# Mutating a nanobody against a limonene-1,2-epoxide hydrolase domain protein

The starting design was a 113-residue nanobody, set against a largely hydrophobic surface of a limonene-1,2-epoxide hydrolase domain-containing protein from Actinomycetota.

Target: MTPLDTVNAFIAAIERNDLDAALTLVSPDCEYDNVPMMKVHGPEAMRGILGPMFARCHEISWPVHRQAAAGNVVFNERTDKFRMDHGWVELPVNGVWEVVDGKITLWRDYFDLQSYLKQFPADNPR

Starting nanobody: QVQLQESGGGLVQAGGSLRLSCAASGNIYGLFYMGWYRQAPGKEREFVAAIFQYGYTTYADSVKGRFTISRDNAKNTVYLQMNSLKPEDTAVYYCASGFPVYWGQGTQVTVSS

A model of the two together, with the target as the first chain:
């Protein structure tokens, strides 16, 4: 699999709400960096961050609008959408990824923090 | 799993001050983010302030310069110091954590003119 194929397979697993499958594509020392919020390392920490949130999602859609790869580095522009009890949360994201030996070693997301935080919770989510 | 308990709400005169507290317990991964939201009667819940595990803070425009969020990591407790209070600040204030996915029960703040 190319680095691009690996990243897109990870996103596809997330969209199925299959965090176990997604984390099989992650290296033991993977850096997960939500730049405006936090940085953690490894699939156990990533599960602790992502698991509780995804457990509350009824639907996940992360359409990739643009993507490119340069060697082991992948870039994508996407919209991360989550359907939760209070409605849809939609977040434009630029991602930088690194893939070594078929495993993601870096997942770094840049996004506007205030735009994200203002969507939780909406009283009139529909 | 994270449990959040707010305290410090009450009645205060316009121009006064109040300090809210939120004690957190449970899963450490949920504590990288702690924040406050508020909901006035008949309005949507809105973001107020957030603090992150490395001390970065951010505020809604409507409260900048009047409210200060701070954190005591030893107690896993977040504080919201609210100064120069206005009747428009009247709301139930909710503590939040995670992305956020964990919420407290809320504490009432009432600012009389």
């Amino acid at each position: 699999m190319t680095p691009l194929d690996t990243v897109n397979a990870f996103i596809a697993a997330i969209e199925r709400n299959d965090l176990d499958a997604a984390l099989t594509l992650v290296s033991p020392d993977c850096e997960y960096d939500n730049v405006p919020m936090m940085k953690v390392h490894g699939p156990e920490a990533m599960r602790g961050i992502l698991g509780p949130m995804f457990a509350r999602c009824h639907e996940i859609s992360w359409p990739v609008h643009r993507q490119a790869a340069a060697g082991n580095v992948v870039f994508n522009e996407r919209t991360d959408k989550f359907r939760m009890d209070h409605g849809w949360v939609e977040l434009p994201v630029n991602g930088v990824w690194e893939v070594v030996d078929g495993k993601i070693t870096l997942w770094r997301d840049y996004f506007d923090l205030q735009s994200y935080l203002k969507q939780f919770p909406a009283d009139n989510p529909r | 799993q994270v449990q959040l308990q707010e305290s410090g709400g009450g009645l205060v005169q316009a121009g006064g001050s109040l300090r809210l507290s939120c004690a957190a317990s449970g899963n450490i991964y949920g504590l990288f983010y702690m924040g406050w939201y508020r909901q006035a009667p008949g309005k949507e819940r809105e973001f107020v302030a957030a603090i992150f595990q490395y001390g970065y803070t951010t505020y809604a425009d409507s409260v900048k310069g009047r409210f200060t969020i701070s954190r005591d990591n030893a107690k896993n407790t977040v504080y919201l110091q609210m100064n120069s209070l206005k009747p428009e600040d009247t709301a139930v204030y909710y503590c939040a954590s995670g992305f956020p996915v964990y919420w407290g029960q809320g504490t009432q703040v009432t600012v009389s003119s």

Numbering is sequential along each chain, rather than following an antibody scheme. The nanobody's CDR1 lay along target Met37, Met38 and the helix bearing Ala45 to Ile49, while CDR2 reached Leu113 and Gln114. In CDR3, Phe99 sat among target Met37, Ile49, Met53 and Tyr116, and framework residues covered Leu117, Phe120 and Pro121.

All structures and outcomes here come from computation, with no affinity ever measured. Each mutant was built from and compared with the reference, the best design up to that point.

## 1. Binder positions 33 and 56

With arginine in place of Tyr33 and phenylalanine in place of Tyr56, the mutant ranked far worse. The tyrosines had rested on target Leu117 and Leu113 respectively. A charge beside leucine could be costly, but the model found no reliable pose to show which mutation mattered.

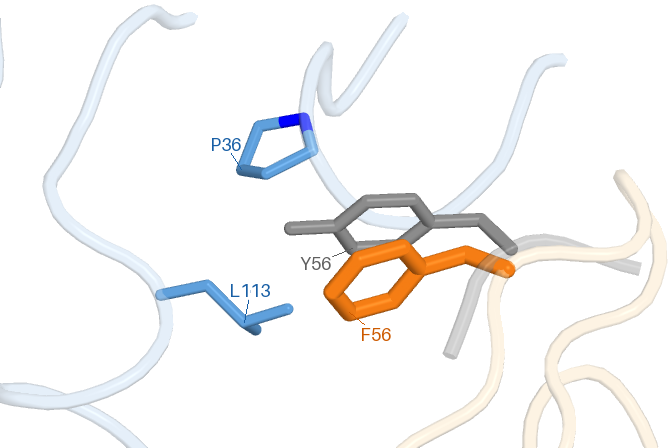
Phenylalanine in place of Tyr56 near target Pro36 and Leu113, with the old side chain gray, the new one orange and target residues blue. Here and below, any dashes link polar atoms that lie close in one sampled model; only those that persist from model to model count as bonds in the text.

## 2. Binder position 52

Tyrosine in place of Phe52 was predicted to weaken binding. The CDR2 phenylalanine had lain against target Met37 and Leu113, a greasy spot that may not suit a hydroxyl. The mutant's placement was too uncertain to confirm that.

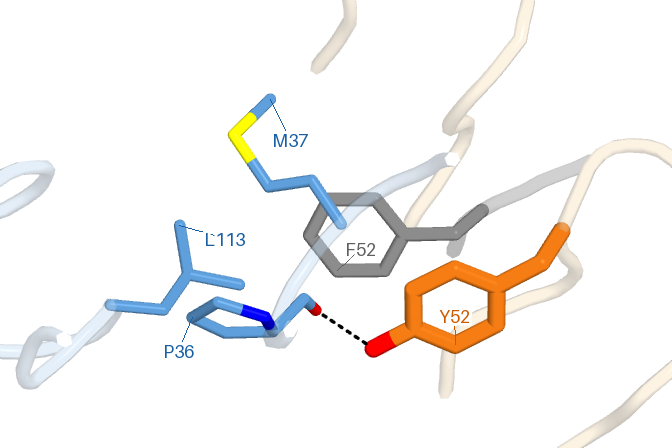
Tyrosine in place of Phe52, with target Pro36, Met37 and Leu113.

## 3. Binder positions 100 and 102

Phenylalanine in place of Pro100, plus serine in place of Tyr102, had a negative predicted effect. These CDR3 residues had touched target Phe120 and Pro52 respectively. Losing proline's rigidity or tyrosine's ring might have hurt, though no dependable pose emerged.

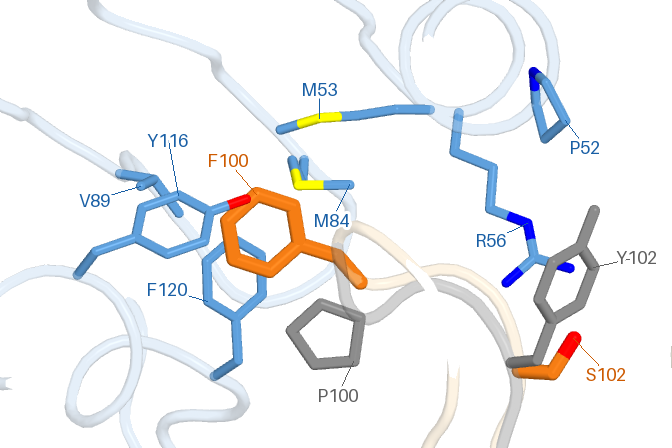
Phenylalanine and serine in place of Pro100 and Tyr102, overlaid on the earlier pose near target Pro52 and Phe120.

## 4. Binder position 33

Phenylalanine in place of Tyr33 was predicted to strengthen binding. The ring kept its contact with target Leu117 and also reached Met37. Removing the hydroxyl probably suited these nonpolar neighbours, and this mutant became the reference.

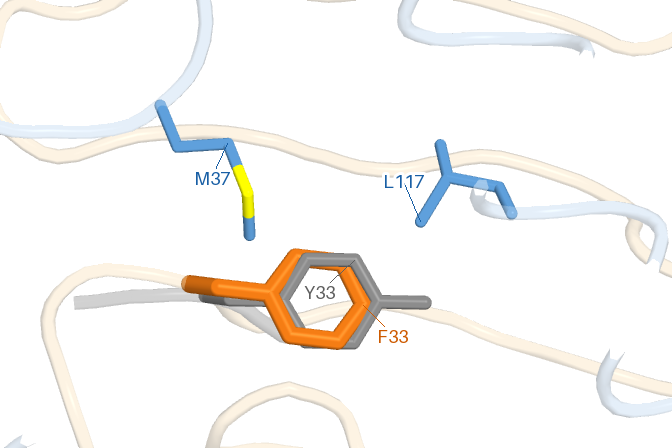
Phenylalanine in place of Tyr33, with target Met37 and Leu117.

## 5. Binder positions 54 and 58

The mutant with glutamine in place of Tyr54 and histidine in place of Thr58 ranked worse. Tyr54 had leaned on target Lys39, whereas glutamine only grazed that strand. Histidine met target Leu113 but gave up threonine's hydrogen bond to Gln114. Either loss could have been responsible.

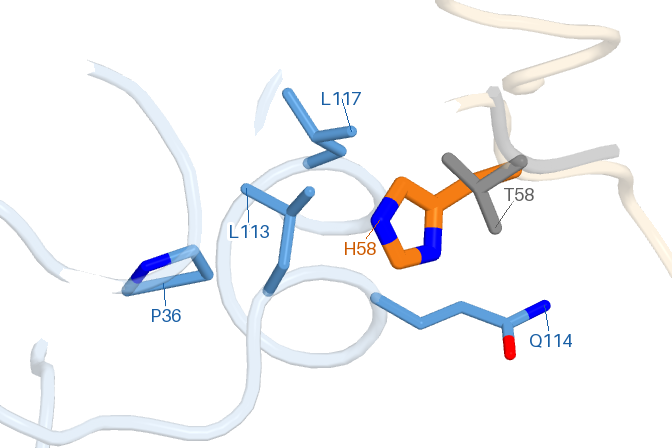
Histidine in place of Thr58, with target Leu113, Gln114 and Leu117.

## 6. Binder positions 29 and 54

Asparagine in place of Tyr29, with phenylalanine in place of Tyr54, was less likely to bind, by the model. Tyr29 had covered target Ala45, Gly48 and Ile49, but the short, polar asparagine made no lasting contact. Phe54 merely brushed target Lys39, so both positions lost packing.

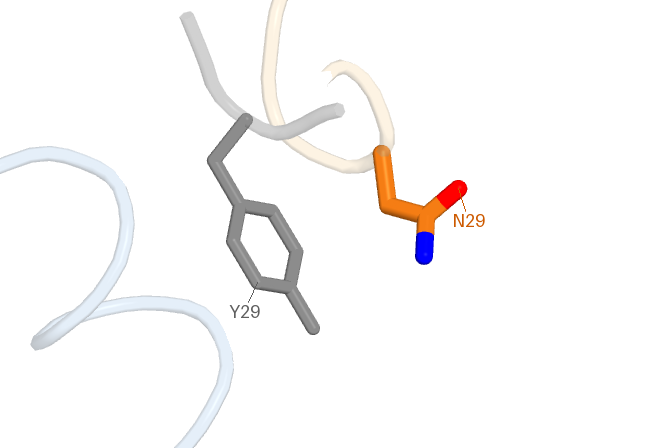
Asparagine in place of Tyr29, with the old binder overlaid on the new pose and no target residue close enough to draw.

## 7. Binder positions 59 and 101

Tryptophan in place of Tyr59 and serine in place of Val101 were predicted to weaken binding greatly. Position 59 lost its backbone hydrogen bond to target Gln114. Serine kept the backbone bond to target Arg56 but lost valine's hydrophobic contact with Pro52 and Met53.

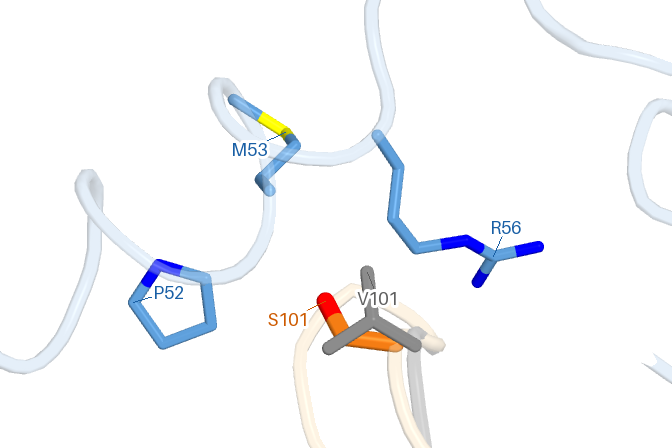
Serine in place of Val101, with target Pro52, Met53 and Arg56.

## 8. Binder position 52

For aspartate in place of Phe52, the predicted effect was strongly negative. Contact with target Met37 and Leu113 vanished, the nanobody shifted, and its Tyr37 left target Phe120. Together with the tyrosine result, this suggested that position 52 needed a nonpolar side chain.

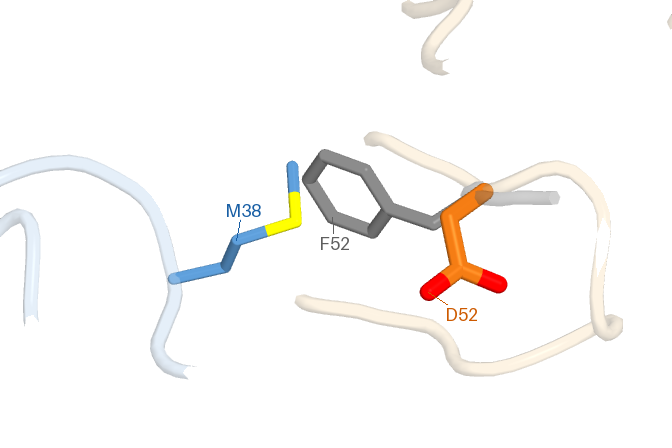
Aspartate in place of Phe52 near target Met38, with the old binder overlaid on the new pose.

## 9. Binder positions 33 and 54

Tryptophan in place of Phe33, alongside phenylalanine in place of Tyr54, ranked far worse. The model could not place this mutant with confidence. Tryptophan may have been too bulky between target Met37 and Leu117, but the mutation at 54, beside target Lys39, could also have contributed.

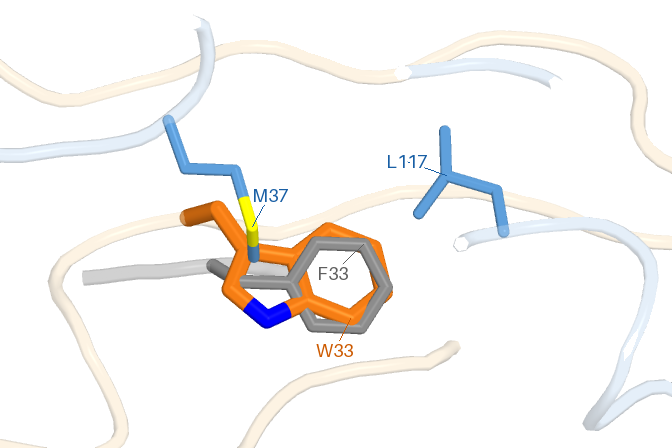
Tryptophan in place of Phe33, with target Met37 and Leu117.

## 10. Binder positions 52 and 56

Leucine in place of Phe52 and arginine in place of Tyr56 ranked far better. Leucine preserved the nonpolar contact with target Met37 and Leu113. Arginine left Leu113 and only skimmed target Pro36, while framework Glu44 gained contact with target Pro121.

These modest changes did not explain so large a gain, and neither mutation was tested alone. Both were carried into the new reference.

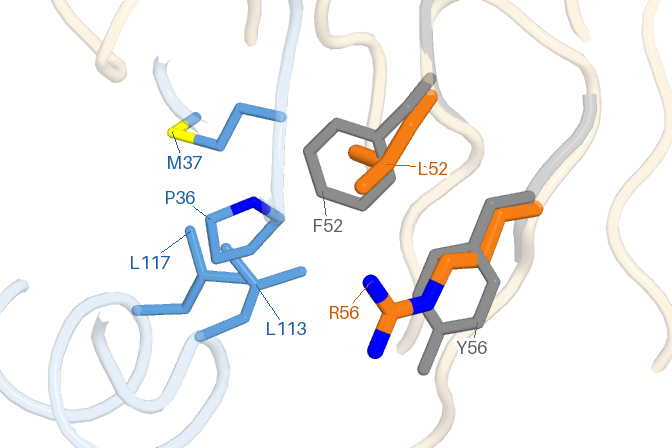
Leucine and arginine in place of Phe52 and Tyr56, with target Pro36, Met37, Leu113 and Leu117.

## 11. Binder positions 28 and 99

With proline in place of Ile28 and tryptophan in place of Phe99, the mutant was more likely to bind, by the model. Position 28 had no stable target contact before or after. Tryptophan occupied the same pocket of target Met37, Met38, Ile49, Leu50 and Met53, losing packing against Tyr116 but keeping the backbone hydrogen bond to it.

It also gained a hydrogen bond to the backbone of target Ile49, which its ring NH can donate and phenylalanine's ring cannot. That plausibly helped, although proline might have stiffened CDR1. The pair joined the reference.

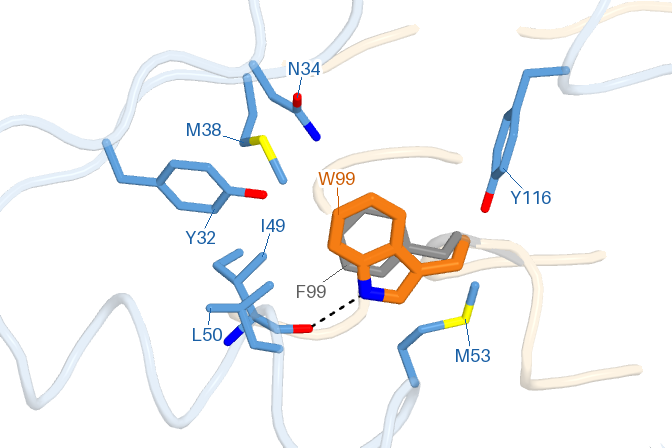
Tryptophan in place of Phe99, among target Met38, Ile49, Leu50, Met53 and Tyr116.

## 12. Binder position 29

Phenylalanine in place of Tyr29 left predicted binding about the same. The ring still covered target Ala45, Gly48 and Ile49, suggesting that the hydroxyl contributed little. The reference kept tyrosine.

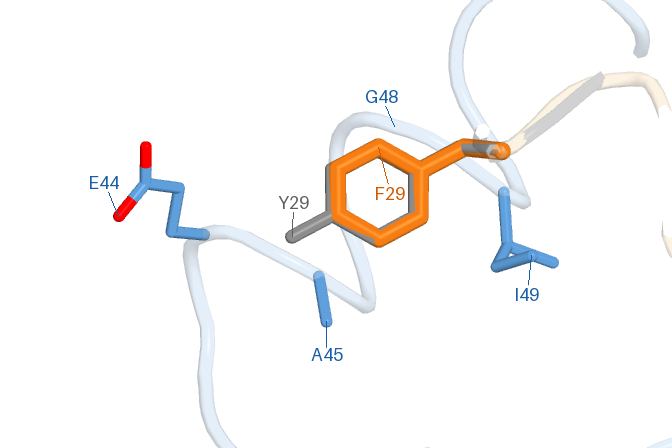
Phenylalanine in place of Tyr29, with target Ala45, Gly48 and Ile49.

## 13. Binder positions 27 and 33

Leucine in place of Asn27 with methionine in place of Phe33 had a neutral predicted effect. Position 27 lost only a marginal touch on target Gly48. Methionine reached target Met37 and Leu117 as phenylalanine had, so a ring seemed unnecessary there. Neither mutation was kept.

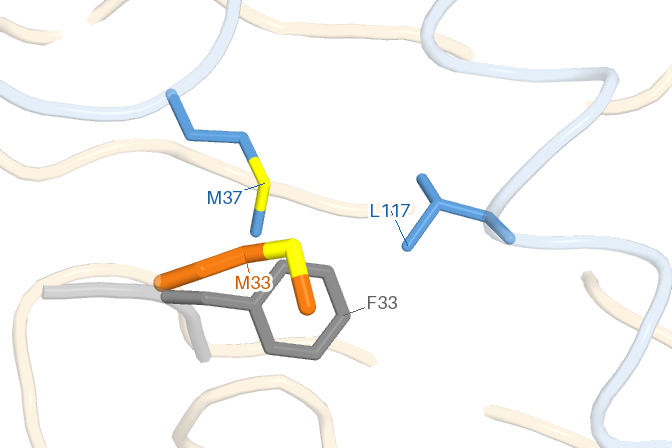
Methionine in place of Phe33, with target Met37 and Leu117.

## 14. Binder positions 99 and 101

Predicted binding weakened sharply with leucine in place of Trp99 and isoleucine in place of Val101. Leucine touched only target Met37 and Tyr116, losing the rest of the pocket and tryptophan's hydrogen bonds. Isoleucine moved from target Pro52, Met53 and Arg56 to Phe120 as the pose shifted. An underfilled pocket was one plausible cause.

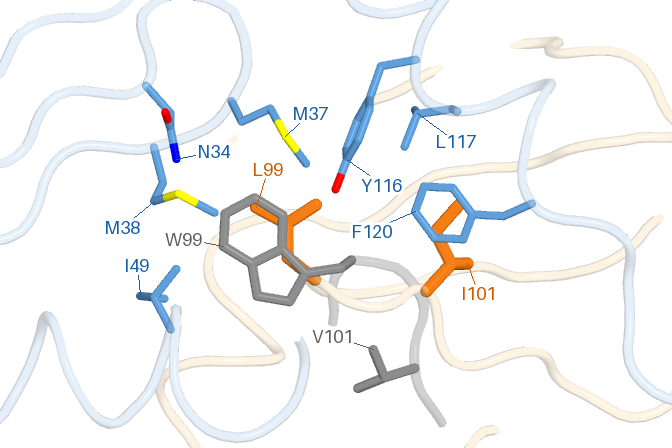
Leucine and isoleucine in place of Trp99 and Val101, with target Met37, Ile49, Tyr116 and Phe120.

## 15. Binder positions 58 and 100

Serine in place of Thr58, combined with leucine in place of Pro100, ranked much worse. Serine retained the hydrogen bond to target Gln114, and leucine added Tyr116 and Leu117 to proline's contact with Phe120. However, binder Tyr37 left Phe120, Tyr59 lost its bond to Gln114, and Trp99 changed neighbours. The added bulk may have disturbed the surrounding fit.

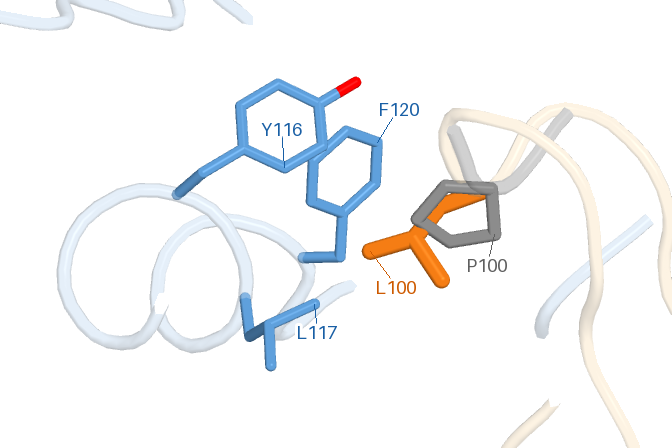
Leucine in place of Pro100, with target Tyr116, Leu117 and Phe120.

## 16. Binder positions 54 and 102

Glycine in place of Tyr54 and threonine in place of Tyr102 made binding far less likely, by the model. Position 54 lost its by then faint contact with target Lys39, and position 102 left Pro52, scarcely reaching Asn124. The nanobody shifted, pulling its Phe33 off target Met37. Either tyrosine may have helped hold the orientation.

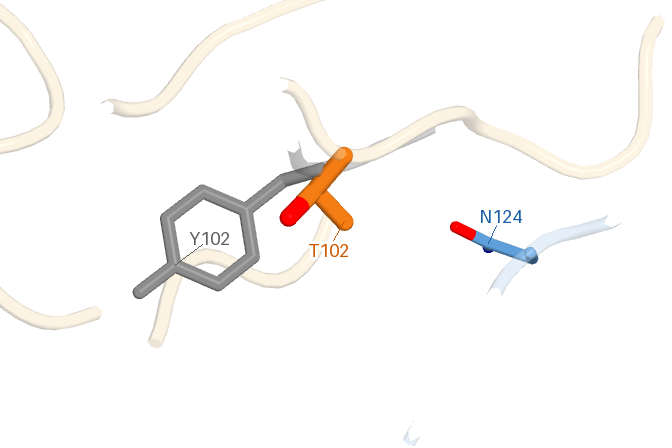
Threonine in place of Tyr102 near target Asn124, with the old binder overlaid on the new pose.

## 17. Binder position 29

Methionine in place of Tyr29 ranked about level with the reference and was not adopted. It lay across the same target Ala45, Gly48 and Ile49. This stretch of helix apparently accepted either a ring or a long nonpolar chain.

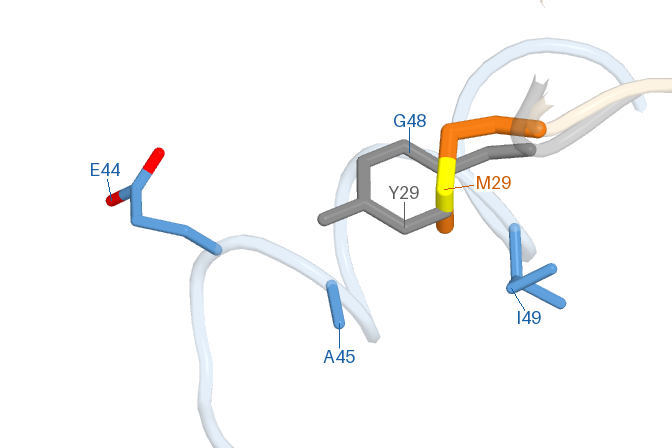
Methionine in place of Tyr29, with target Ala45, Gly48 and Ile49.

## 18. Binder positions 58 and 100

Methionine in place of both Thr58 and Pro100 had a large negative predicted effect. Met58 traded the hydrogen bond to target Gln114 for contact with Leu113 and Leu117. Met100 reached Leu117 as well as Phe120, but binder Trp99 lost its bond to target Ile49. Extra hydrophobic contact seemingly did not repay the lost hydrogen bonds.

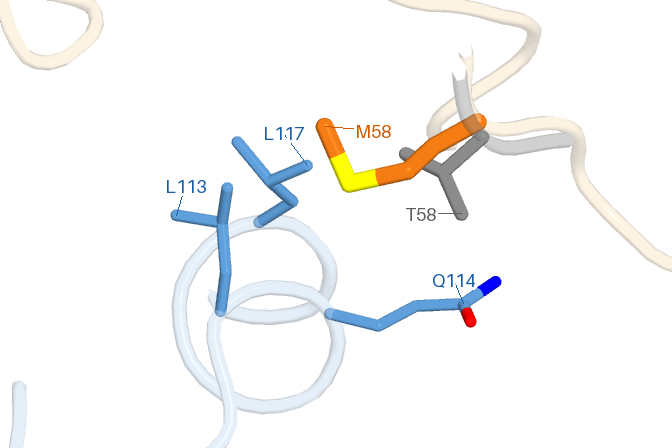
Methionine in place of Thr58, with target Leu113, Gln114 and Leu117.

## The final design and what this target wants

The best design was mutant 11, which ranked far better than the start and had a confidently predicted interface. It carried Pro28, Phe33, Leu52, Arg56 and Trp99. In the final model, its Arg56 hydrogen-bonded to the backbone of target Pro36.

Final nanobody: QVQLQESGGGLVQAGGSLRLSCAASGNPYGLFFMGWYRQAPGKEREFVAAILQYGRTTYADSVKGRFTISRDNAKNTVYLQMNSLKPEDTAVYYCASGWPVYWGQGTQVTVSS

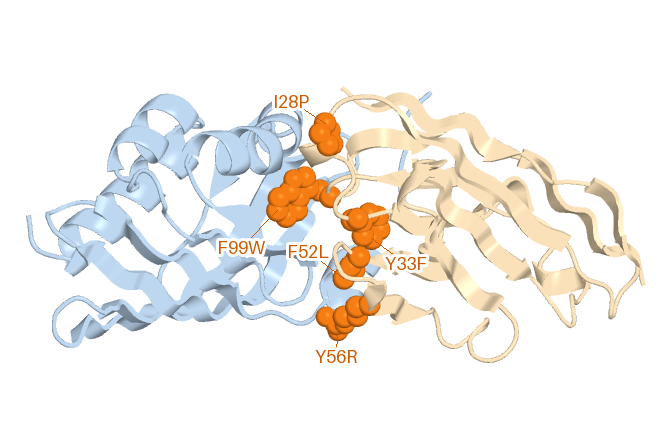
The final complex, with the target pale blue, the nanobody pale orange and side chains differing from the start as orange spheres.

The predictions favored a large aromatic at binder position 99, with tryptophan offering a hydrogen bond inside the methionine-rich pocket. Around target Met37 they favored moderate nonpolar side chains: phenylalanine or methionine at 33, and leucine at 52 paired with arginine at 56. Position 29 accepted tyrosine, phenylalanine or methionine.

They also favored keeping binder Thr58 and Tyr59 at target Gln114, Pro100 against Phe120, Val101 and Tyr102 at Pro52, and Tyr54 near Lys39, although that evidence came entirely from double mutants. The clearest thing to avoid was a polar or charged group at 52. Arginine or tryptophan at 33, leucine at 99 and larger residues at 100 also appeared only in mutants that ranked worse, each alongside a second mutation.